Minibinder variants against ribosomal protein eS6

The target is eS6, a protein of the small ribosomal subunit, from the archaeal family Natrialbaceae. The site spreads across several of its beta strands and the adjoining loops, offering both side chains and exposed backbone.

Target sequence: MASFTVVVGDPDSGSSYQLEAEEQDANRFIGKSIGEEVDGGAVGLDGYTLEITGGSDNAGRPLNPGVAGANLQEVLMKERQTGYKPSRDGERRRITVRGSEVSDAVAQINAAVVEHGSTGIDELLGEGDAEDAEDDE

Starting binder sequence: DDEMERRYREIFEWALSQVPPELREKARRYLELNLRELYKRLKKGGNLEYFDILHEQAMRTVEIFLRRQ

The binder has 69 residues in three helices. Its second helix runs from the target loop around Pro11, past Val7, toward target Pro62. Its third helix starts near target Ile95 and Met77 and returns past Thr53 to Pro11. All structures and outcomes here are computed predictions, with no binding measured. Each design is one binder mutation made on the running best, initially the starting sequence.

1. Tyr30Trp enlarges a helix 2 residue that lies against target Gly9, Asp10, Pro11 and Gly14, with hydrogen bonds from its backbone to Gly14 and Ser16. The design ranks far worse and is dropped. The binder can no longer be placed reliably, so there are no new contacts to interpret. The indole may be too bulky for this turn of the target.

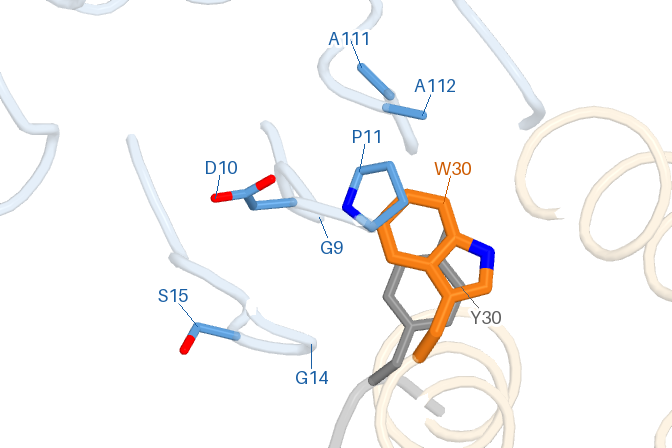
Tyr30Trp near target Gly9, Asp10, Pro11 and Gly14, with the old side chain gray, the new one orange and target residues blue. The close-ups each come from a single predicted structure, whose polar contacts are dashed; the text goes by what most predictions agree on, which may be fewer bonds.

2. Tyr50His changes a helix 3 ring that rests on target Arg61, Pro62 and Ile95 and hydrogen bonds to the Thr96 backbone. The ranking is about the same, and tyrosine stays. Histidine gives up Ile95 but keeps the rest, which suggests that a smaller polar ring can do most of this job.

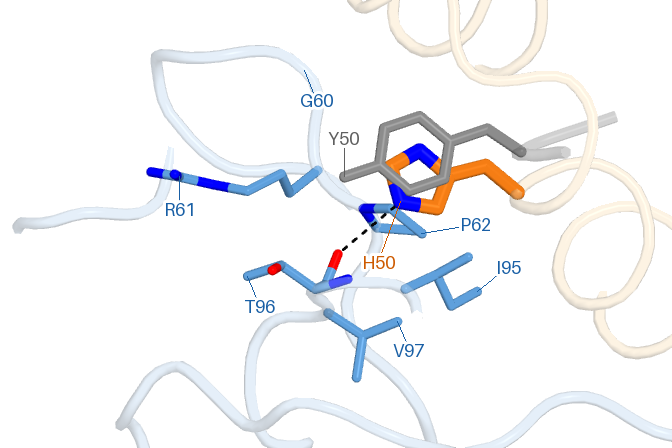
Tyr50His beside target Arg61, Pro62, Ile95 and Thr96.

3. Leu42Arg puts a charge where helix 2 meets target Pro62. This design ranks worse and is set aside. Its predicted placement is too uncertain to read, but a long, charged side chain plausibly suits the nonpolar proline ring less well than leucine does.

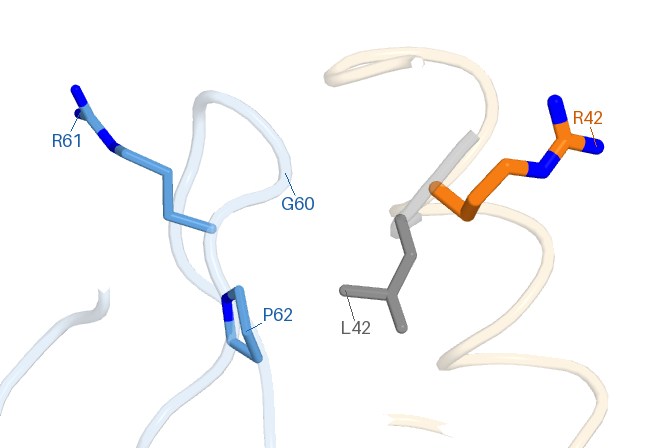
Leu42Arg, overlaid on the earlier design's pose, near target Gly60, Arg61 and Pro62.

4. Leu33Lys replaces a helix 2 leucine lying across target Val7, Ser16, Tyr17 and Gln18. It ranks about level with the running best, which is retained. Lysine loses only Val7, and its hydrocarbon stem probably stands in for leucine along the strand.

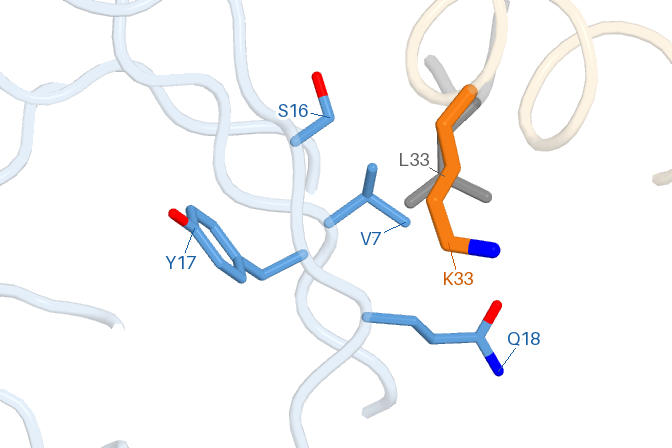
Leu33Lys with target Val7, Ser16, Tyr17 and Gln18.

5. Arg29Thr shortens a helix 2 residue that hydrogen bonds to the backbone of target Ser13. The ranking hardly moves, so arginine remains. Threonine bonds to the backbone of target Gly14 instead, and one bond to this loop may substitute for the other.

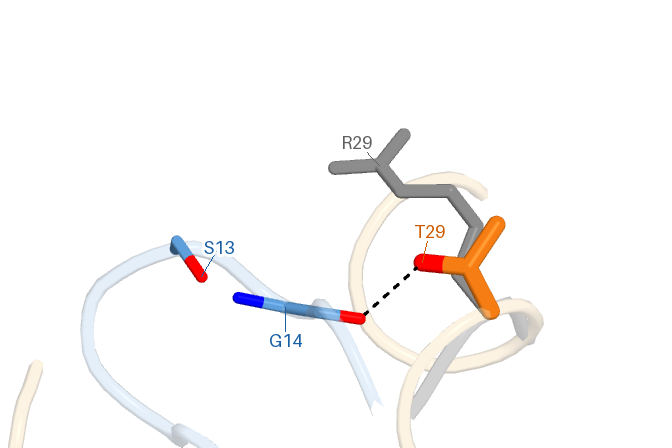
Arg29Thr next to target Ser13 and Gly14.

6. Arg68His alters the end of helix 3, where arginine contacts target Pro11 and Val114, forms a salt bridge with Asp12 and hydrogen bonds to the Val114 backbone. The design ranks about the same and is not carried forward. Histidine still touches Pro11 and Val114 but makes neither polar interaction, implying that these add little here.

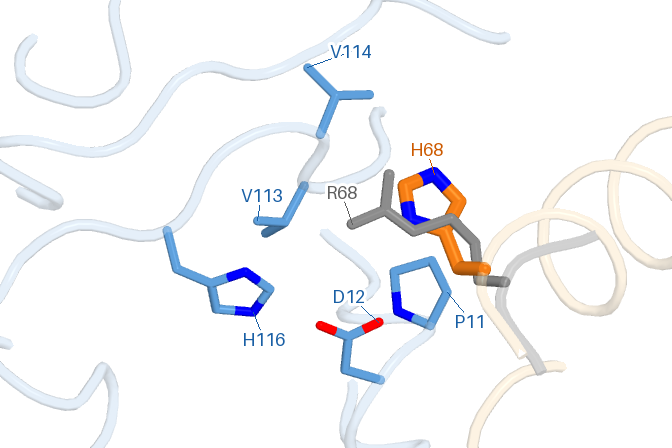
Arg68His near target Pro11, Asp12 and Val114.

7. Leu38Met changes a helix 2 residue that only grazes target Gly55, Ser56, Gln108 and Asn110. No clear change in rank follows, and leucine stays. Methionine settles against Gly55, while binder Arg68 gains a hydrogen bond to the target Val113 backbone and binder Arg41 loses one to target Ser56. These shifts may offset each other.

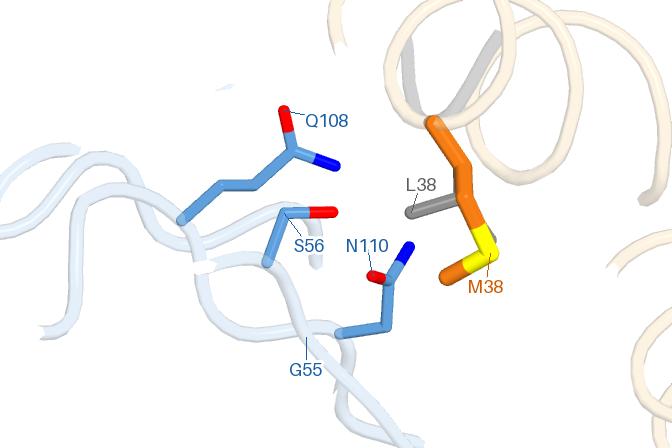
Leu38Met among target Gly55, Ser56, Gln108 and Asn110.

8. Glu37Asn removes a charge from helix 2, where glutamate leans on target Val7. The two designs rank much alike, leaving the running best unchanged. Asparagine keeps Val7 and adds a hydrogen bond to target Gln18, which perhaps only repays the cost of displacing water.

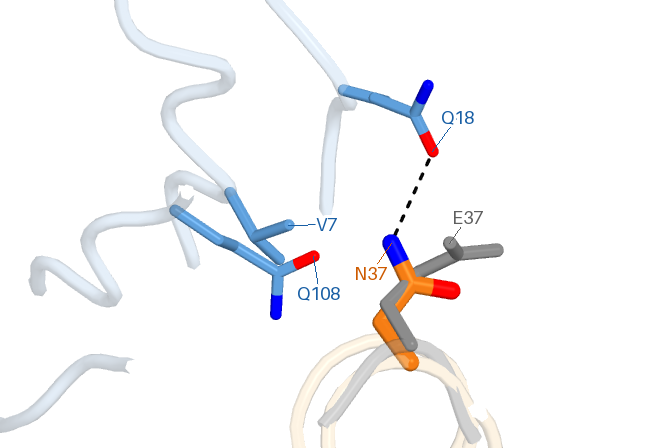
Glu37Asn with target Val7, Gln18 and Gln108.

9. Arg68Ser cuts back the helix 3 arginine that reaches target Pro11, Asp12 and Val114. The rank is essentially unchanged, and arginine is kept. Serine retains only Pro11, while new hydrogen bonds join binder Lys44 to the target Asn58 backbone and binder Gln57 to target Thr53. Those may compensate, but together with the histidine variant this suggests that the Asp12 salt bridge is dispensable.

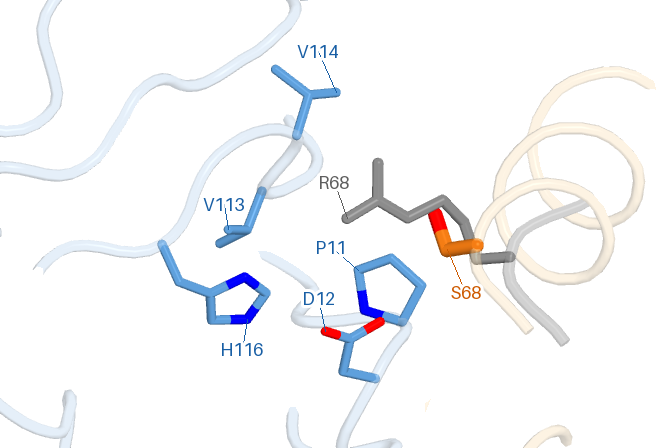
Arg68Ser near target Pro11, Asp12 and Val114.

10. His55Asn affects a helix 3 residue at the fringe of target Gln81, Thr82 and Tyr84. It ranks on a par with the running best and is not adopted. Asparagine contacts Tyr84, as binder Glu10 and Trp14 now do too, so extra coverage of that ring seems to bring little.

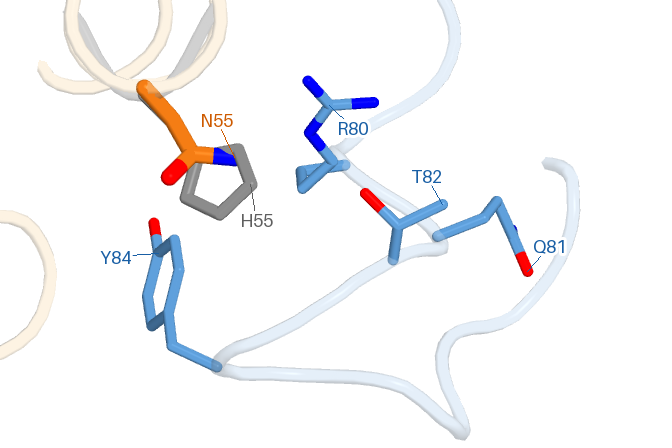
His55Asn beside target Gln81, Thr82 and Tyr84.

11. Thr61Asn replaces a helix 3 threonine that has no consistent contact with the target. The design ranks better and becomes the running best. Asparagine itself only brushes target Thr53, but binder Gln57 gains contact and a hydrogen bond there. Binder Ile64 shifts from Thr53 to target Ala112, and binder Ile53 leaves target Ile95. The benefit may be indirect, with removal of a beta-branched side chain letting the helix seat differently.

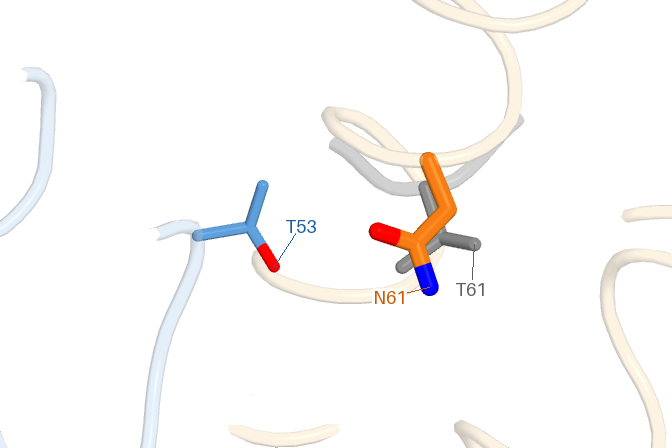
Thr61Asn next to target Thr53.

12. Asn47Glu adds a negative charge to the loop between helices 2 and 3, in glancing contact with target Ile95. This ranks better, and Glu47 is carried forward with Asn61. Glutamate also only skims Ile95, while binder Lys44 gains contact with target Ala59 and binder Arg60 with target Thr53. Attraction to nearby target Arg93 is a possible reason, though this design's contacts do not establish it.

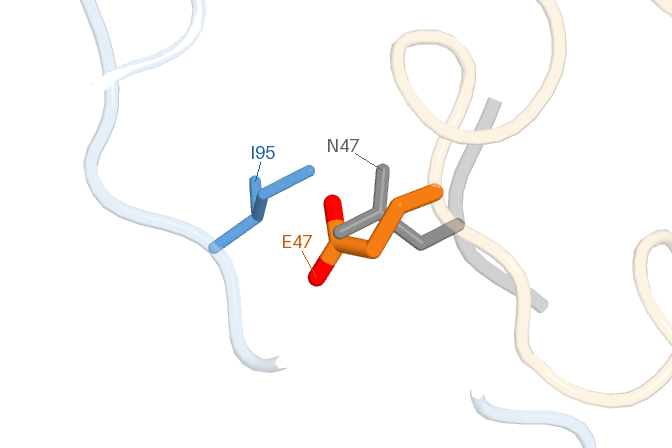
Asn47Glu next to target Ile95.

13. Lys26Gln neutralizes a helix 2 lysine that hydrogen bonds to the target Asp12 backbone and lies along Ser13 and Gly14. The result ranks worse, so lysine stays. Glutamine keeps the bond and Ser13 but loses Gly14. Binder Arg29 also loses its bond to the Ser13 backbone, and binder Lys44 leaves target Ala59. Lysine's reach and positive charge probably suit this acidic loop.

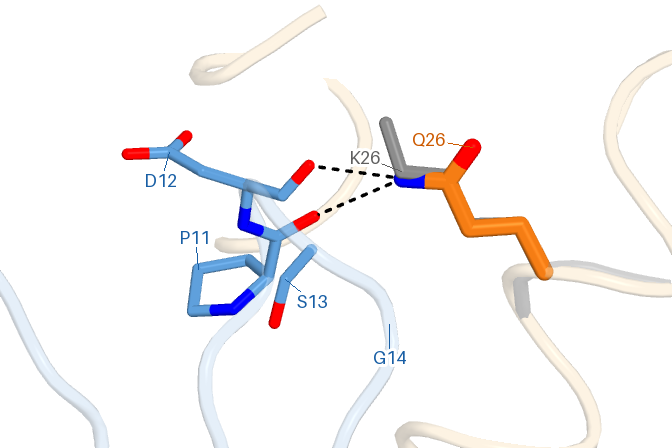
Lys26Gln along target Asp12, Ser13 and Gly14.

14. Tyr30Trp is now made alongside Asn61 and Glu47, with tyrosine still against target Gly9, Asp10, Pro11 and Gly14. It ranks far worse and is rejected. This time tryptophan is modelled with the same contacts, including the backbone hydrogen bonds to target Gly14 and Ser16, so the contacts do not explain the drop. Two large losses suggest that the bigger ring fits poorly.

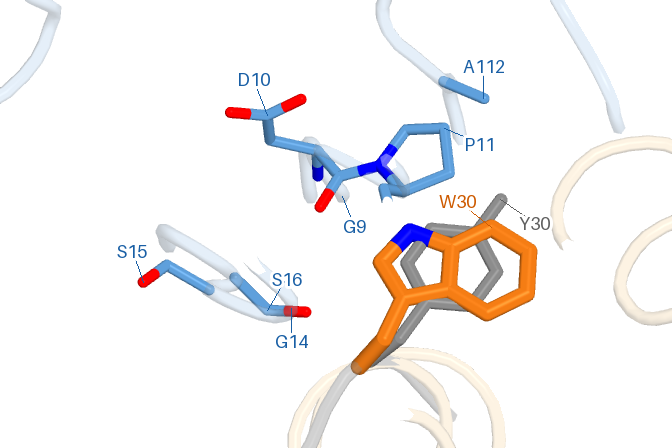
Tyr30Trp with target Gly9, Asp10, Pro11, Gly14 and Ser16.

15. Gln69Ala trims the binder's last residue, which hydrogen bonds to the backbone of target Pro11. Alanine ranks worse, and glutamine is retained. The new residue makes no lasting target contact, binder Ile64 loses Pro11, and binder Gln57 loses a hydrogen bond to target Thr53. The terminal glutamine may tether the end of helix 3.

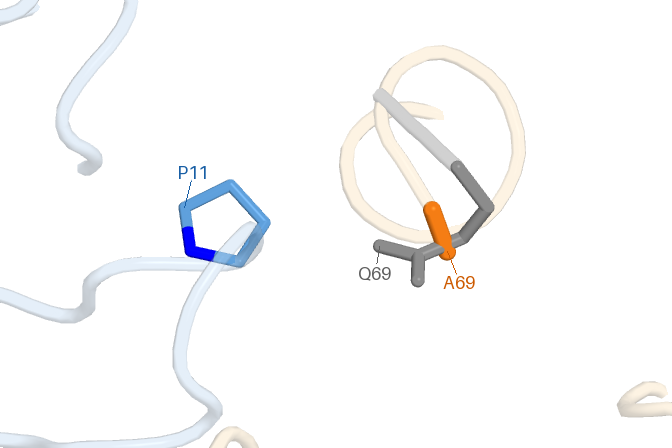
Gln69Ala beside target Pro11.

16. Gly45Asn adds a side chain at the end of helix 2, where glycine just reaches target Ala59 and Gly60. The design ranks worse and is discarded. Asparagine hydrogen bonds to the Ala59 backbone, but binder Lys44 loses both Ala59 and its bond to the target Asn58 backbone. Binder Arg60 trades its packing against target Thr53 for a bond to that residue's backbone. The added bulk may disturb a close approach that glycine allows.

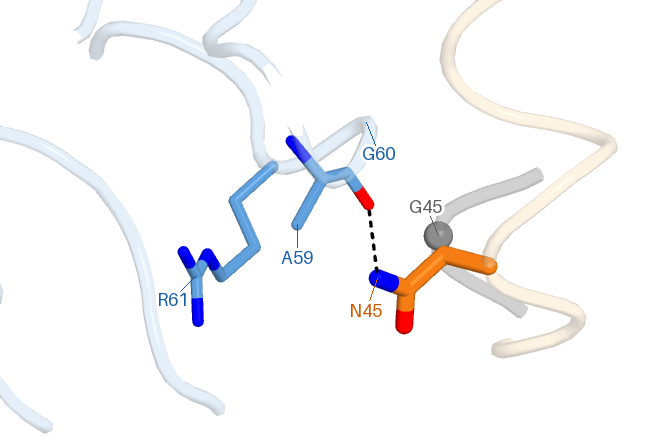
Gly45Asn near target Ala59, Gly60 and Arg61.

17. Gln57Ser shortens a helix 3 residue that rests on target Thr53 and hydrogen bonds to both its side chain and its backbone. It ranks better, and Ser57 joins the running best. Serine keeps only the backbone bond. On helix 2, binder Tyr30 now reaches target Ala112, and binder Asn34 bonds to the backbones of target Val7 and Ala111. Binder Ile64 and Arg68 lose packing against target Pro11 and Asp12, respectively. The smaller residue probably lets helix 2 settle closer to the strands.

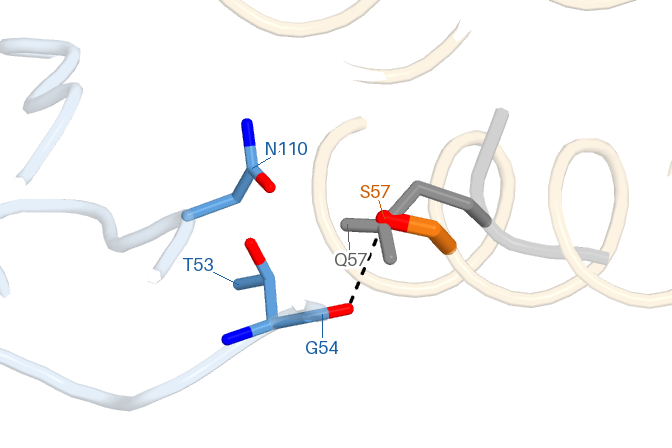
Gln57Ser with target Thr53, Gly54 and Asn110.

18. Leu48Phe places a ring at the start of helix 3, where leucine has marginal contact with target Glu79. The ranking stays about where it is, and leucine remains. Phenylalanine only skims target Gln81, and binder His55 loses contact with target Tyr84. The position seems too peripheral for a larger hydrophobic group to help.

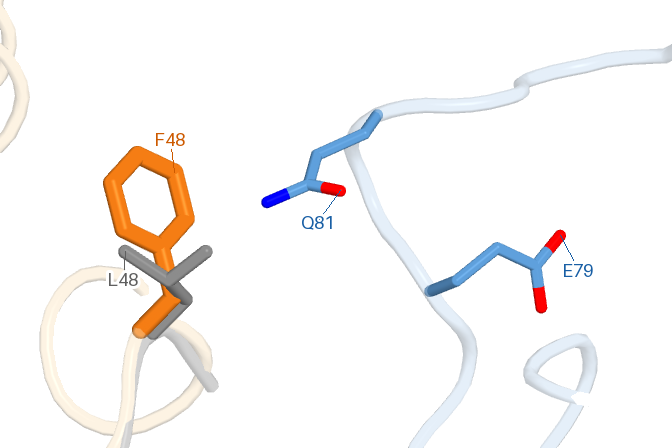
Leu48Phe near target Glu79 and Gln81.

The best overall is design 17, which carries Asn47Glu, Gln57Ser and Thr61Asn. It ranks far better than the starting binder, and its interface is predicted with confidence.

Final binder sequence: DDEMERRYREIFEWALSQVPPELREKARRYLELNLRELYKRLKKGGELEYFDILHESAMRNVEIFLRRQ

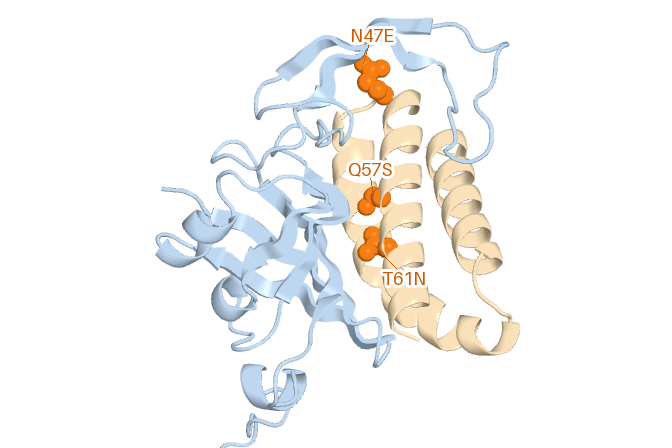
The whole final complex, with the target pale blue, the binder pale orange and the side chains that differ from the start as orange spheres.

The predictions favor a binder that fits closely around the target segment from Gly9 to Gly14. That means tyrosine at binder position 30, a long, positive lysine at 26 and a hydrogen-bonding glutamine at 69. Near target Ala59 to Pro62, they favor glycine at binder position 45 and nonpolar leucine at 42, while either tyrosine or histidine serves at 50.

Facing target Thr53, compact polar residues are preferred: binder Ser57 and Asn61 both hydrogen bond to it in the final model, and binder Asn34 bonds to the neighboring strands. Glutamate is favored at binder position 47, where it forms a salt bridge with target Arg93 in that model. Binder positions 29, 33, 37, 38, 48, 55 and 68 accept the substitutions tried without clear gain.

The changes to avoid in the binder are tryptophan at 30 above all, then arginine at 42, glutamine at 26, asparagine at 45 and alanine at 69. An added hydrogen bond is by itself a poor guide to predicted binding on this surface, where the favored mutations seem to act largely through how the rest of the binder sits.